A minibinder against a fructose transporter IIA subunit

The starting design is a 72-residue helical minibinder that lays its first and third helices against the target, the PTS fructose transporter subunit IIA from Bacillota.

Target sequence: MIKEISQLFREDLIFIEDAKNSNEIFEKIGQKLINKGLVKKNFVKGIIEREKNYPTGMDLSVVEGQKYNVAIPHTEREYCSSKCIVFVKLKNEIEFKNMISPDESLKVKYLFMIINDENDAQVNILANIMDFITKKSNMDKLLELNDEKKIYEFITCKETVDI

Starting binder: MRREREREEEFEELLRLLRRIMAELKSGSPDWEEVYRVVRRVKDAVAPSDDPGSDHLLMYAQFVAAIVRARR

Backbone model:
């Protein structure tokens, strides 16, 4: 499970949302983060520009049985006031550019938005998210869950949920 | 300028390598030794930094590495 980074998730940072495109979801979530004091006022501008120039859409079709894709949007630490991970399950998939082939679009169901204002080595944050999303059982469970509290409990479970 | 251009060319080459590995992983019969070697090359060539290009390349290499671990 995501035990090394489970403390970066918060129940109030689990969202089930609808949006037309990536800019809209960044605006919706970004305003909530601004209101909570977790990011700076220019965060939305920062993450929109970062995603445009360095897309984070991940094609999970390489993992057997995976139907839905993920993006991991993030921006520079100067736009952040905290260290946390925001999880979003989109009611309807939206387009993100493929991180390795920016000319291609992907339909994305889930976001892991990384907020980090620290100058520490955060190599493990990405690796842990990648290990989580590449396990079919985890993604099957996330598809089932439609309650923010249950999603939070599943993501942060200190014991392996998939046996 | 010259230093920045060389870095950009290196990033593009490493990205092309990772694209090729991803296509091989999609084929269902990857050369696992080549996959591991390429991921290692990218991780060795890219130092952790605030530089968005280096972050991007490392993130993708970690994604490929996670796929390798999941399929082993």
């Amino acid at each position: 499970m995501i035990k090394e980074i489970s403390q970066l998730f918060r129940e109030d940072l689990i969202f089930i949302e609808d949006a037309k495109n990536s800019n809209e979801i960044f605006e919706k979530i970004g305003q909530k983060l601004i209101n909570k004091g977790l990011v700076k006022k220019n965060f939305v501008k920062g993450i929109i520009e970062r995603e445009k120039n360095y897309p984070t859409g991940m094609d999970l079709s390489v993992v057997e049985g995976q139907k839905y894709n993920v993006a991991i949007p993030h921006t520079e630490r100067e736009y952040c006031s905290s260290k946390c991970i925001v999880f979003v399950k989109l009611k309807n998939e939206i387009e993100f550019k493929n991180m390795i082939s920016p000319d291609e679009s992907l339909k994305v169901k889930y976001l892991f938005m990384i907020i980090n204002d620290e100058n520490d080595a955060q190599v493990n944050i990405l690796a842990n998210i990648m290990d989580f999303i590449t396990k079919k059982s985890n993604m099957d469970k996330l598809l089932e869950l439609n309650d923010e509290k249950k999603i939070y409990e599943f993501i942060t479970c200190k014991e392996t949920v998939d046996i | 300028m010259r230093r920045e251009r060389e870095r950009e060319e290196e990033f593009e080459e490493l990205l092309r390598l990772l694209r090729r590995i991803m296509a091989e992983l999609k084929s269902g019969s990857p050369d696992w030794e080549e996959v591991y070697r390429v991921v290692r090359r990218v991780k060795d060539a890219v130092a952790p930094s605030d530089d968005p290009g280096s972050d991007h390349l490392l993130m993708y290499a970690q994604f490929v590495a996670a796929i390798v671990r999941a399929r082993r």

Helix 3 makes most of the contacts. Its His56, Met59, Tyr60 and Phe63 cover a largely hydrophobic target surface that includes Met58, Leu60, Met99, Ile100 and Met130, while Ile67 rests on the target's Val62. Helix 1 adds contacts with the target's Asp59, Val62 and Ile100. All structures and outcomes here are computed, and no affinity has been measured. Each variant is compared with the parent sequence, meaning the best design up to that point.

The paired swap p.Pro52Ile/p.Phe63Tyr seems to hurt predicted binding. Ile52 keeps proline's contacts with the target's Arg50 and Tyr54 and adds Glu76. Tyr63 hydrogen-bonds to the backbone of target Asp59 and reaches Ile100, but gives up phenylalanine's packing on Leu60 and Thr134. A hydroxyl may sit awkwardly in this greasy patch, though either swap could be responsible.

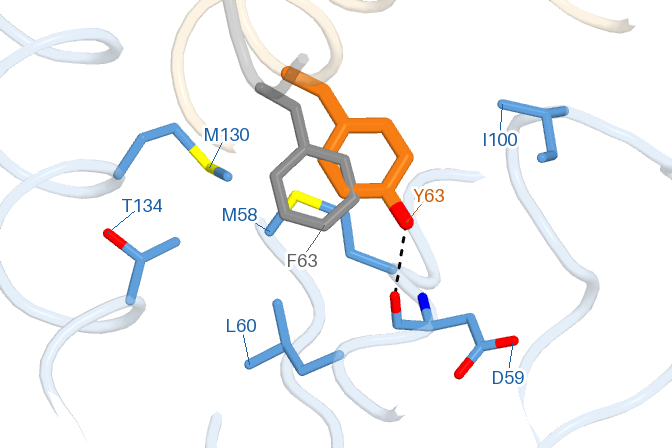
The p.Phe63Tyr swap near target Met58, Asp59, Leu60 and Met130, with the old side chain gray, the new one orange and target residues blue. In every panel, a dashed line is a polar contact in that particular model; the text counts only contacts that most of the models share.

The swap p.Ala66Gly probably makes no difference to predicted binding. Alanine, in helix 3, packs against the target's Met130, whereas glycine only grazes Met130 and Thr134. That methyl group appears to contribute little, and the parent sequence stands.

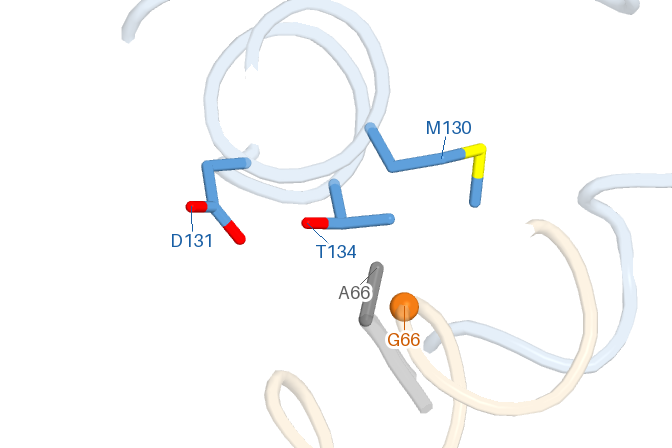
The p.Ala66Gly swap beside target Met130, Asp131 and Thr134.

With p.Ile67Glu, modelled binding moves downward. Isoleucine lies against the target's Val62, and the glutamate variant cannot be placed reliably on the target. There are no new contacts to read, but a carboxylate is plausibly a poor neighbour for a valine.

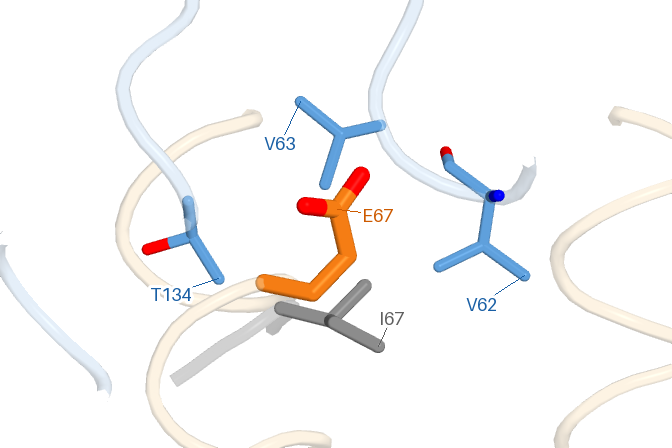
The p.Ile67Glu swap near target Val62, Val63 and Thr134.

Variant p.Asp50Gln behaves in the prediction much like the parent sequence. The aspartate, in the loop before helix 3, forms a salt bridge with the target's Arg77, while glutamine finds no lasting partner. The bridge looks dispensable, perhaps because water competes well for charges at the edge of an interface.

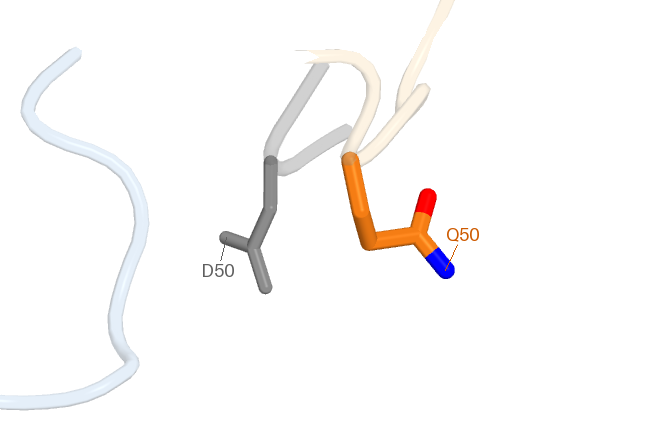
The p.Asp50Gln swap, with the old binder laid onto the new pose and no target residue close enough to draw.

With p.Arg19Phe, the binder is expected to hold the target about as tightly as before. Arg19, in helix 1, packs on target Ile100 and hydrogen-bonds to its backbone, whereas phenylalanine makes no consistent contact. Binder Lys26 also loses its salt bridge to target Asp59, while binder Phe63 gains packing on target Met99. The losses seem either cheap or compensated.

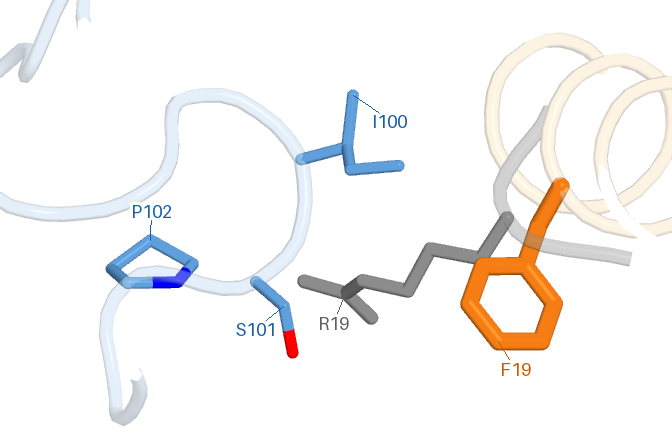
The p.Arg19Phe swap beside target Ile100, Ser101 and Pro102.

On its own, p.Pro52Leu appears to weaken predicted binding. Leucine stays on the target's Arg50, adding a backbone hydrogen bond, but trades Tyr54 for Glu76. Nearby, binder His56 loses target Pro55 and binder Met59 loses target Thr56. The larger side chain may be nudging the start of helix 3 out of position.

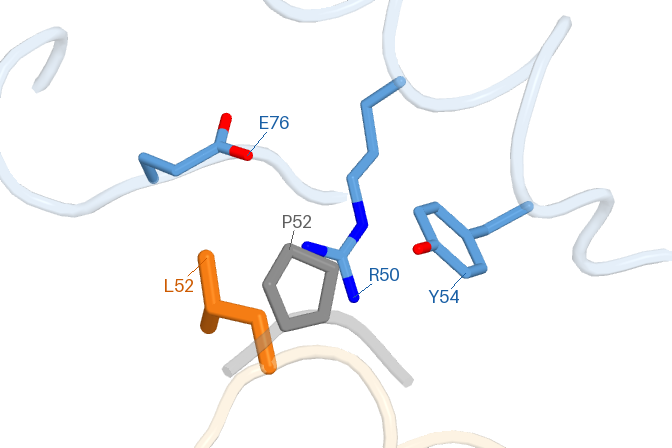
The p.Pro52Leu swap among target Arg50, Tyr54 and Glu76.

The swap p.Ile67Lys probably impairs binding in the model. Lysine still packs on the target's Val62, but the neighbouring binder Ala70 loses its contact with target Thr134, and gains elsewhere evidently do not compensate. Since both charges fare worse at position 67, the site seems to prefer a nonpolar group.

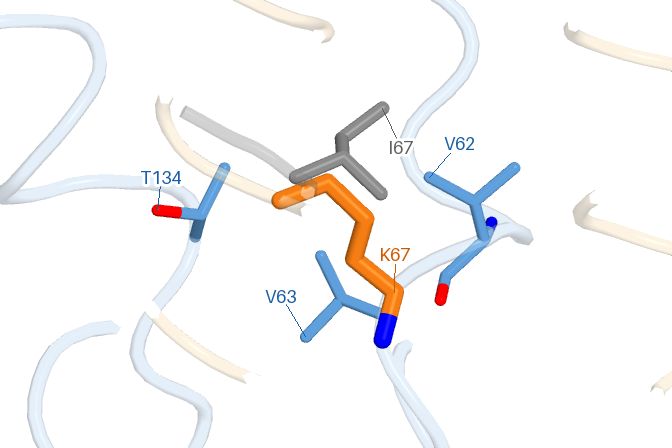
The p.Ile67Lys swap near target Val62, Val63 and Thr134.

After p.Lys26Glu/p.Ile67Gln, computed binding falls sharply, and no dependable pose emerges. In the parent sequence both residues pack on the target's Val62, and Lys26 also pairs with its Asp59. Glutamate would bring a like charge to that aspartate, and glutamine a polar amide to the valine. Either could do harm, and this variant cannot separate them.

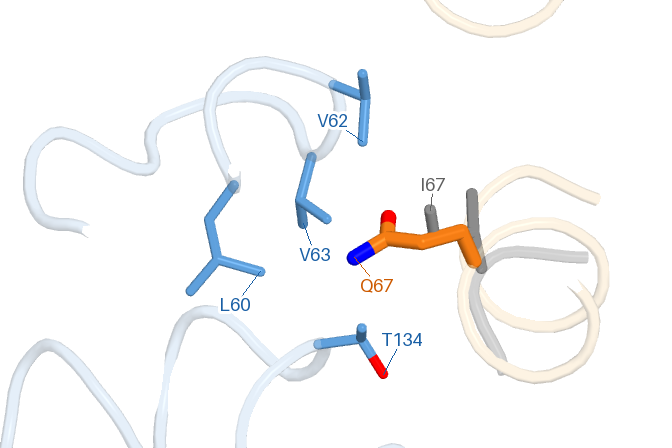
The p.Ile67Gln swap near target Leu60, Val62, Val63 and Thr134, with the variant laid onto the earlier design's pose.

Variant p.Pro52Trp comes out as a severely compromised binder in the prediction. Proline fits against the target's Arg50 and Tyr54, but with tryptophan the binder has no trustworthy placement. Taken with the leucine result, this suggests there is little room at the start of helix 3.

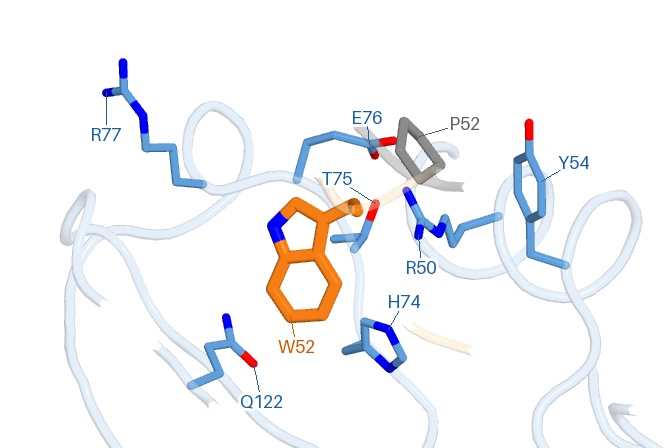
The p.Pro52Trp swap with target Arg50, Tyr54, His74, Glu76 and Arg77.

Carrying p.Ile67Val, the binder is predicted to bind just like the parent sequence. Valine keeps the packing on target Val62 and also touches target Val63. It is smaller than isoleucine but still branched and nonpolar, which seems to be enough. The starting design remains the parent sequence.

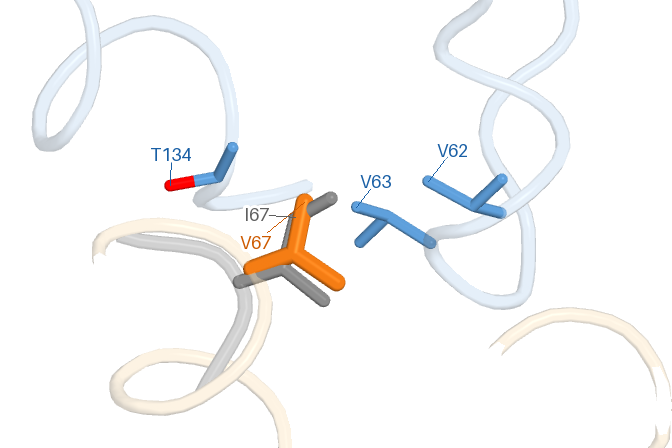
The p.Ile67Val swap beside target Val62, Val63 and Thr134.

The swap p.Ala70Arg looks helpful for predicted binding. Near the end of helix 3, alanine touches only the target's Thr134. Arginine keeps that contact, extends along Lys135 and hydrogen-bonds to the backbone of Asp131. A long side chain with a donor at its tip seems well suited to the end of this target helix, where backbone carbonyls tend to be available. Binder Leu25 also settles on target Val62, and this variant becomes the parent sequence.

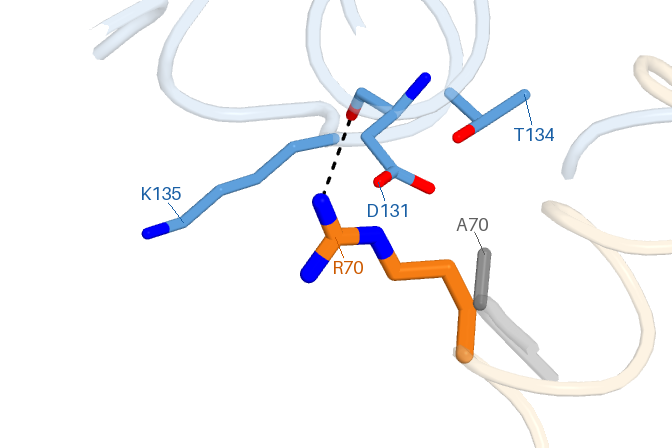
The p.Ala70Arg swap beside target Asp131, Thr134 and Lys135.

The swap p.Asp55Ser probably improves modelled binding. Aspartate, early in helix 3, makes a salt bridge with the target's Arg50 and a hydrogen bond to its His74, while serine merely brushes Arg50. Those losses do not explain a gain. Perhaps the carboxylate costs more to strip of water than it repays, or serine lets the helices seat better, since binder Met22 and His56 regain packing on target Ile100 and Pro55, respectively. Ser55 is carried forward alongside Arg70.

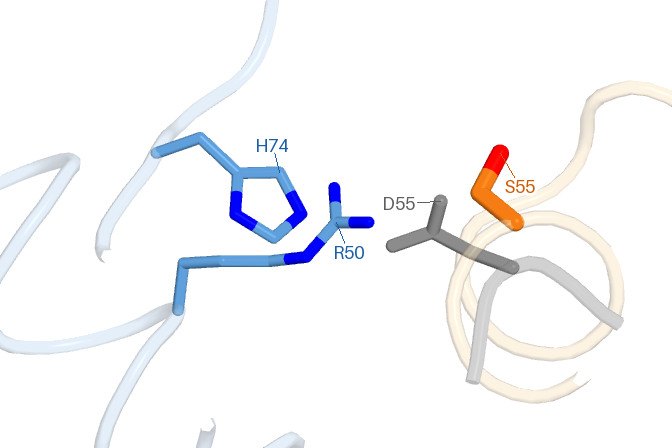
The p.Asp55Ser swap beside target Arg50 and His74.

According to the model, binding moves upward after p.Met22Glu/p.Pro52Ala. In helix 1, Glu22 keeps methionine's packing on target Ile100, loses Val62 and hydrogen-bonds to Asn98, although it lies close to the like charges of Asp59 and Glu104. Ala52 rests on target Tyr54 as proline did, consistent with a preference for small residues there. Binder Phe63 now also reaches target Val62 and Ile133, and binder Arg70 hydrogen-bonds to target Thr134. Neither swap can take the credit alone, and both enter the parent sequence.

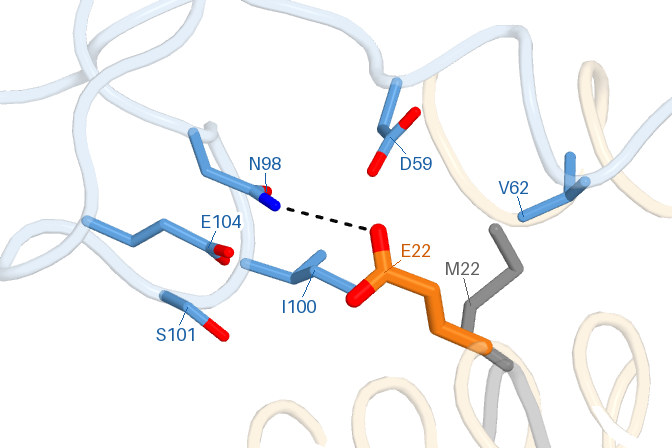
The p.Met22Glu swap among target Asp59, Val62, Asn98, Ile100 and Glu104.

Variant p.Arg19Lys is computed to be roughly equivalent to the parent sequence. Lysine packs on the target's Ile100 and Ser101 but lacks arginine's hydrogen bond to the Ile100 backbone. As with phenylalanine, that bond seems to matter little, and Arg19 stays.

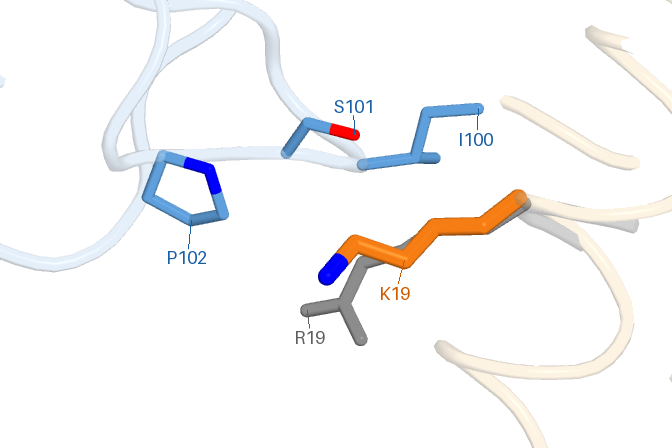
The p.Arg19Lys swap beside target Ile100, Ser101 and Pro102.

With p.Arg20Gln/p.Lys26Arg, the binder is expected to bind neither more tightly nor more loosely. Binder position 20 makes no stable contact with either side chain. Arg26 keeps the salt bridge to target Asp59 and adds one to Glu104, but loses lysine's packing on Val62. The trade may simply be even, and neither swap is kept.

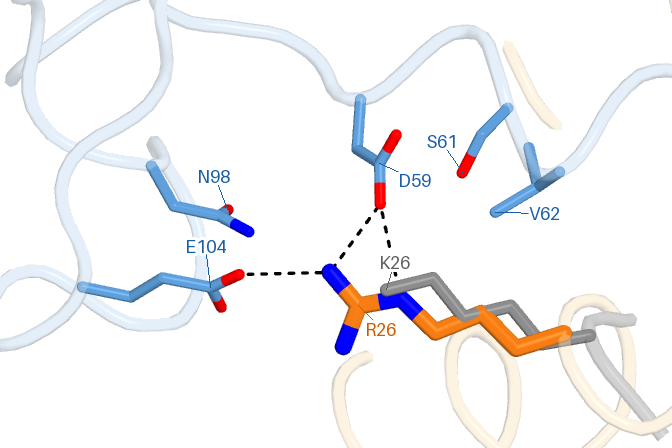
The p.Lys26Arg swap near target Asp59, Val62 and Glu104.

The swap p.Leu25Lys seems to damage predicted binding badly. Leucine, in helix 1, packs on the target's Val62, and the lysine variant yields no convincing pose. This echoes binder position 67, where a charge beside the same valine also fares poorly, although lysine might disturb the packing of the binder's own helices too.

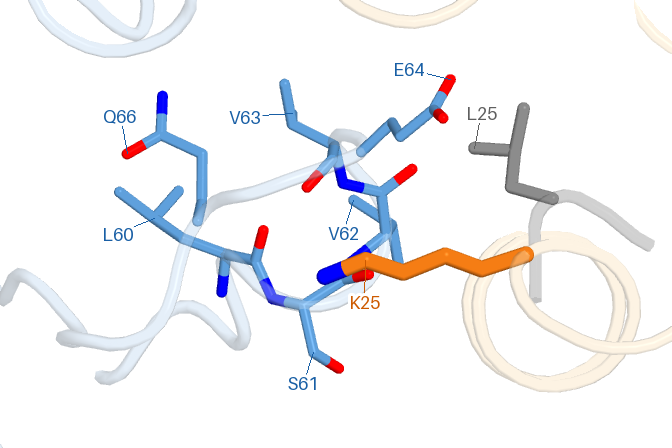
The p.Leu25Lys swap near target Leu60, Val62, Val63 and Glu64, with the variant laid onto the earlier design's pose.

The best design overall is p.Met22Glu/p.Pro52Ala/p.Asp55Ser/p.Ala70Arg, which is predicted to bind far better than the starting design and has a confidently modelled interface.

Final binder: MRREREREEEFEELLRLLRRIEAELKSGSPDWEEVYRVVRRVKDAVAPSDDAGSSHLLMYAQFVAAIVRRRR

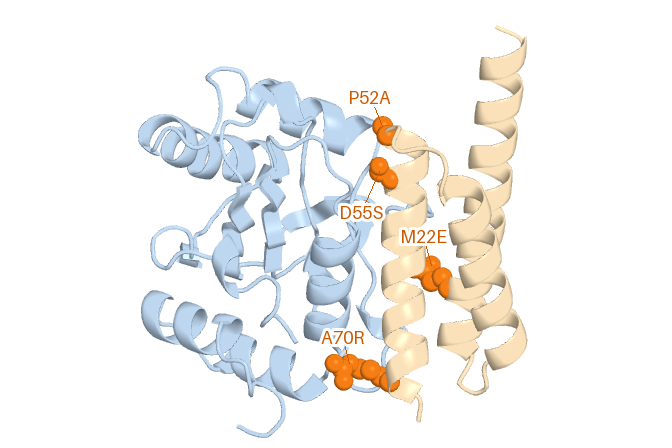
The final complex, with the target pale blue, the binder pale orange and the side chains that differ from the start as orange spheres.

For this target, the predictions favor a hydrophobic centre. Binder Leu25 and a branched nonpolar residue at 67, isoleucine or valine, cover the target's Val62, and Phe63 spans its Met58, Leu60, Met130 and Ile133. Binder His56, Met59 and Tyr60 gather around target Met99, though they were never varied, so their importance is inferred from contacts alone.

Around that centre, the predictions favor arginine at binder position 70 to reach the target's Asp131, Thr134 and Lys135, serine over aspartate at 55, and a small residue at 52 against the target's Tyr54. Lysine and arginine both appear to suit position 26, facing target Asp59, while the support for Glu22 comes only in company with Ala52. Binder positions 19, 50 and 66 tolerate the swaps tried. What the predictions disfavor most clearly is bulk at 52 and charge at 25 or 67.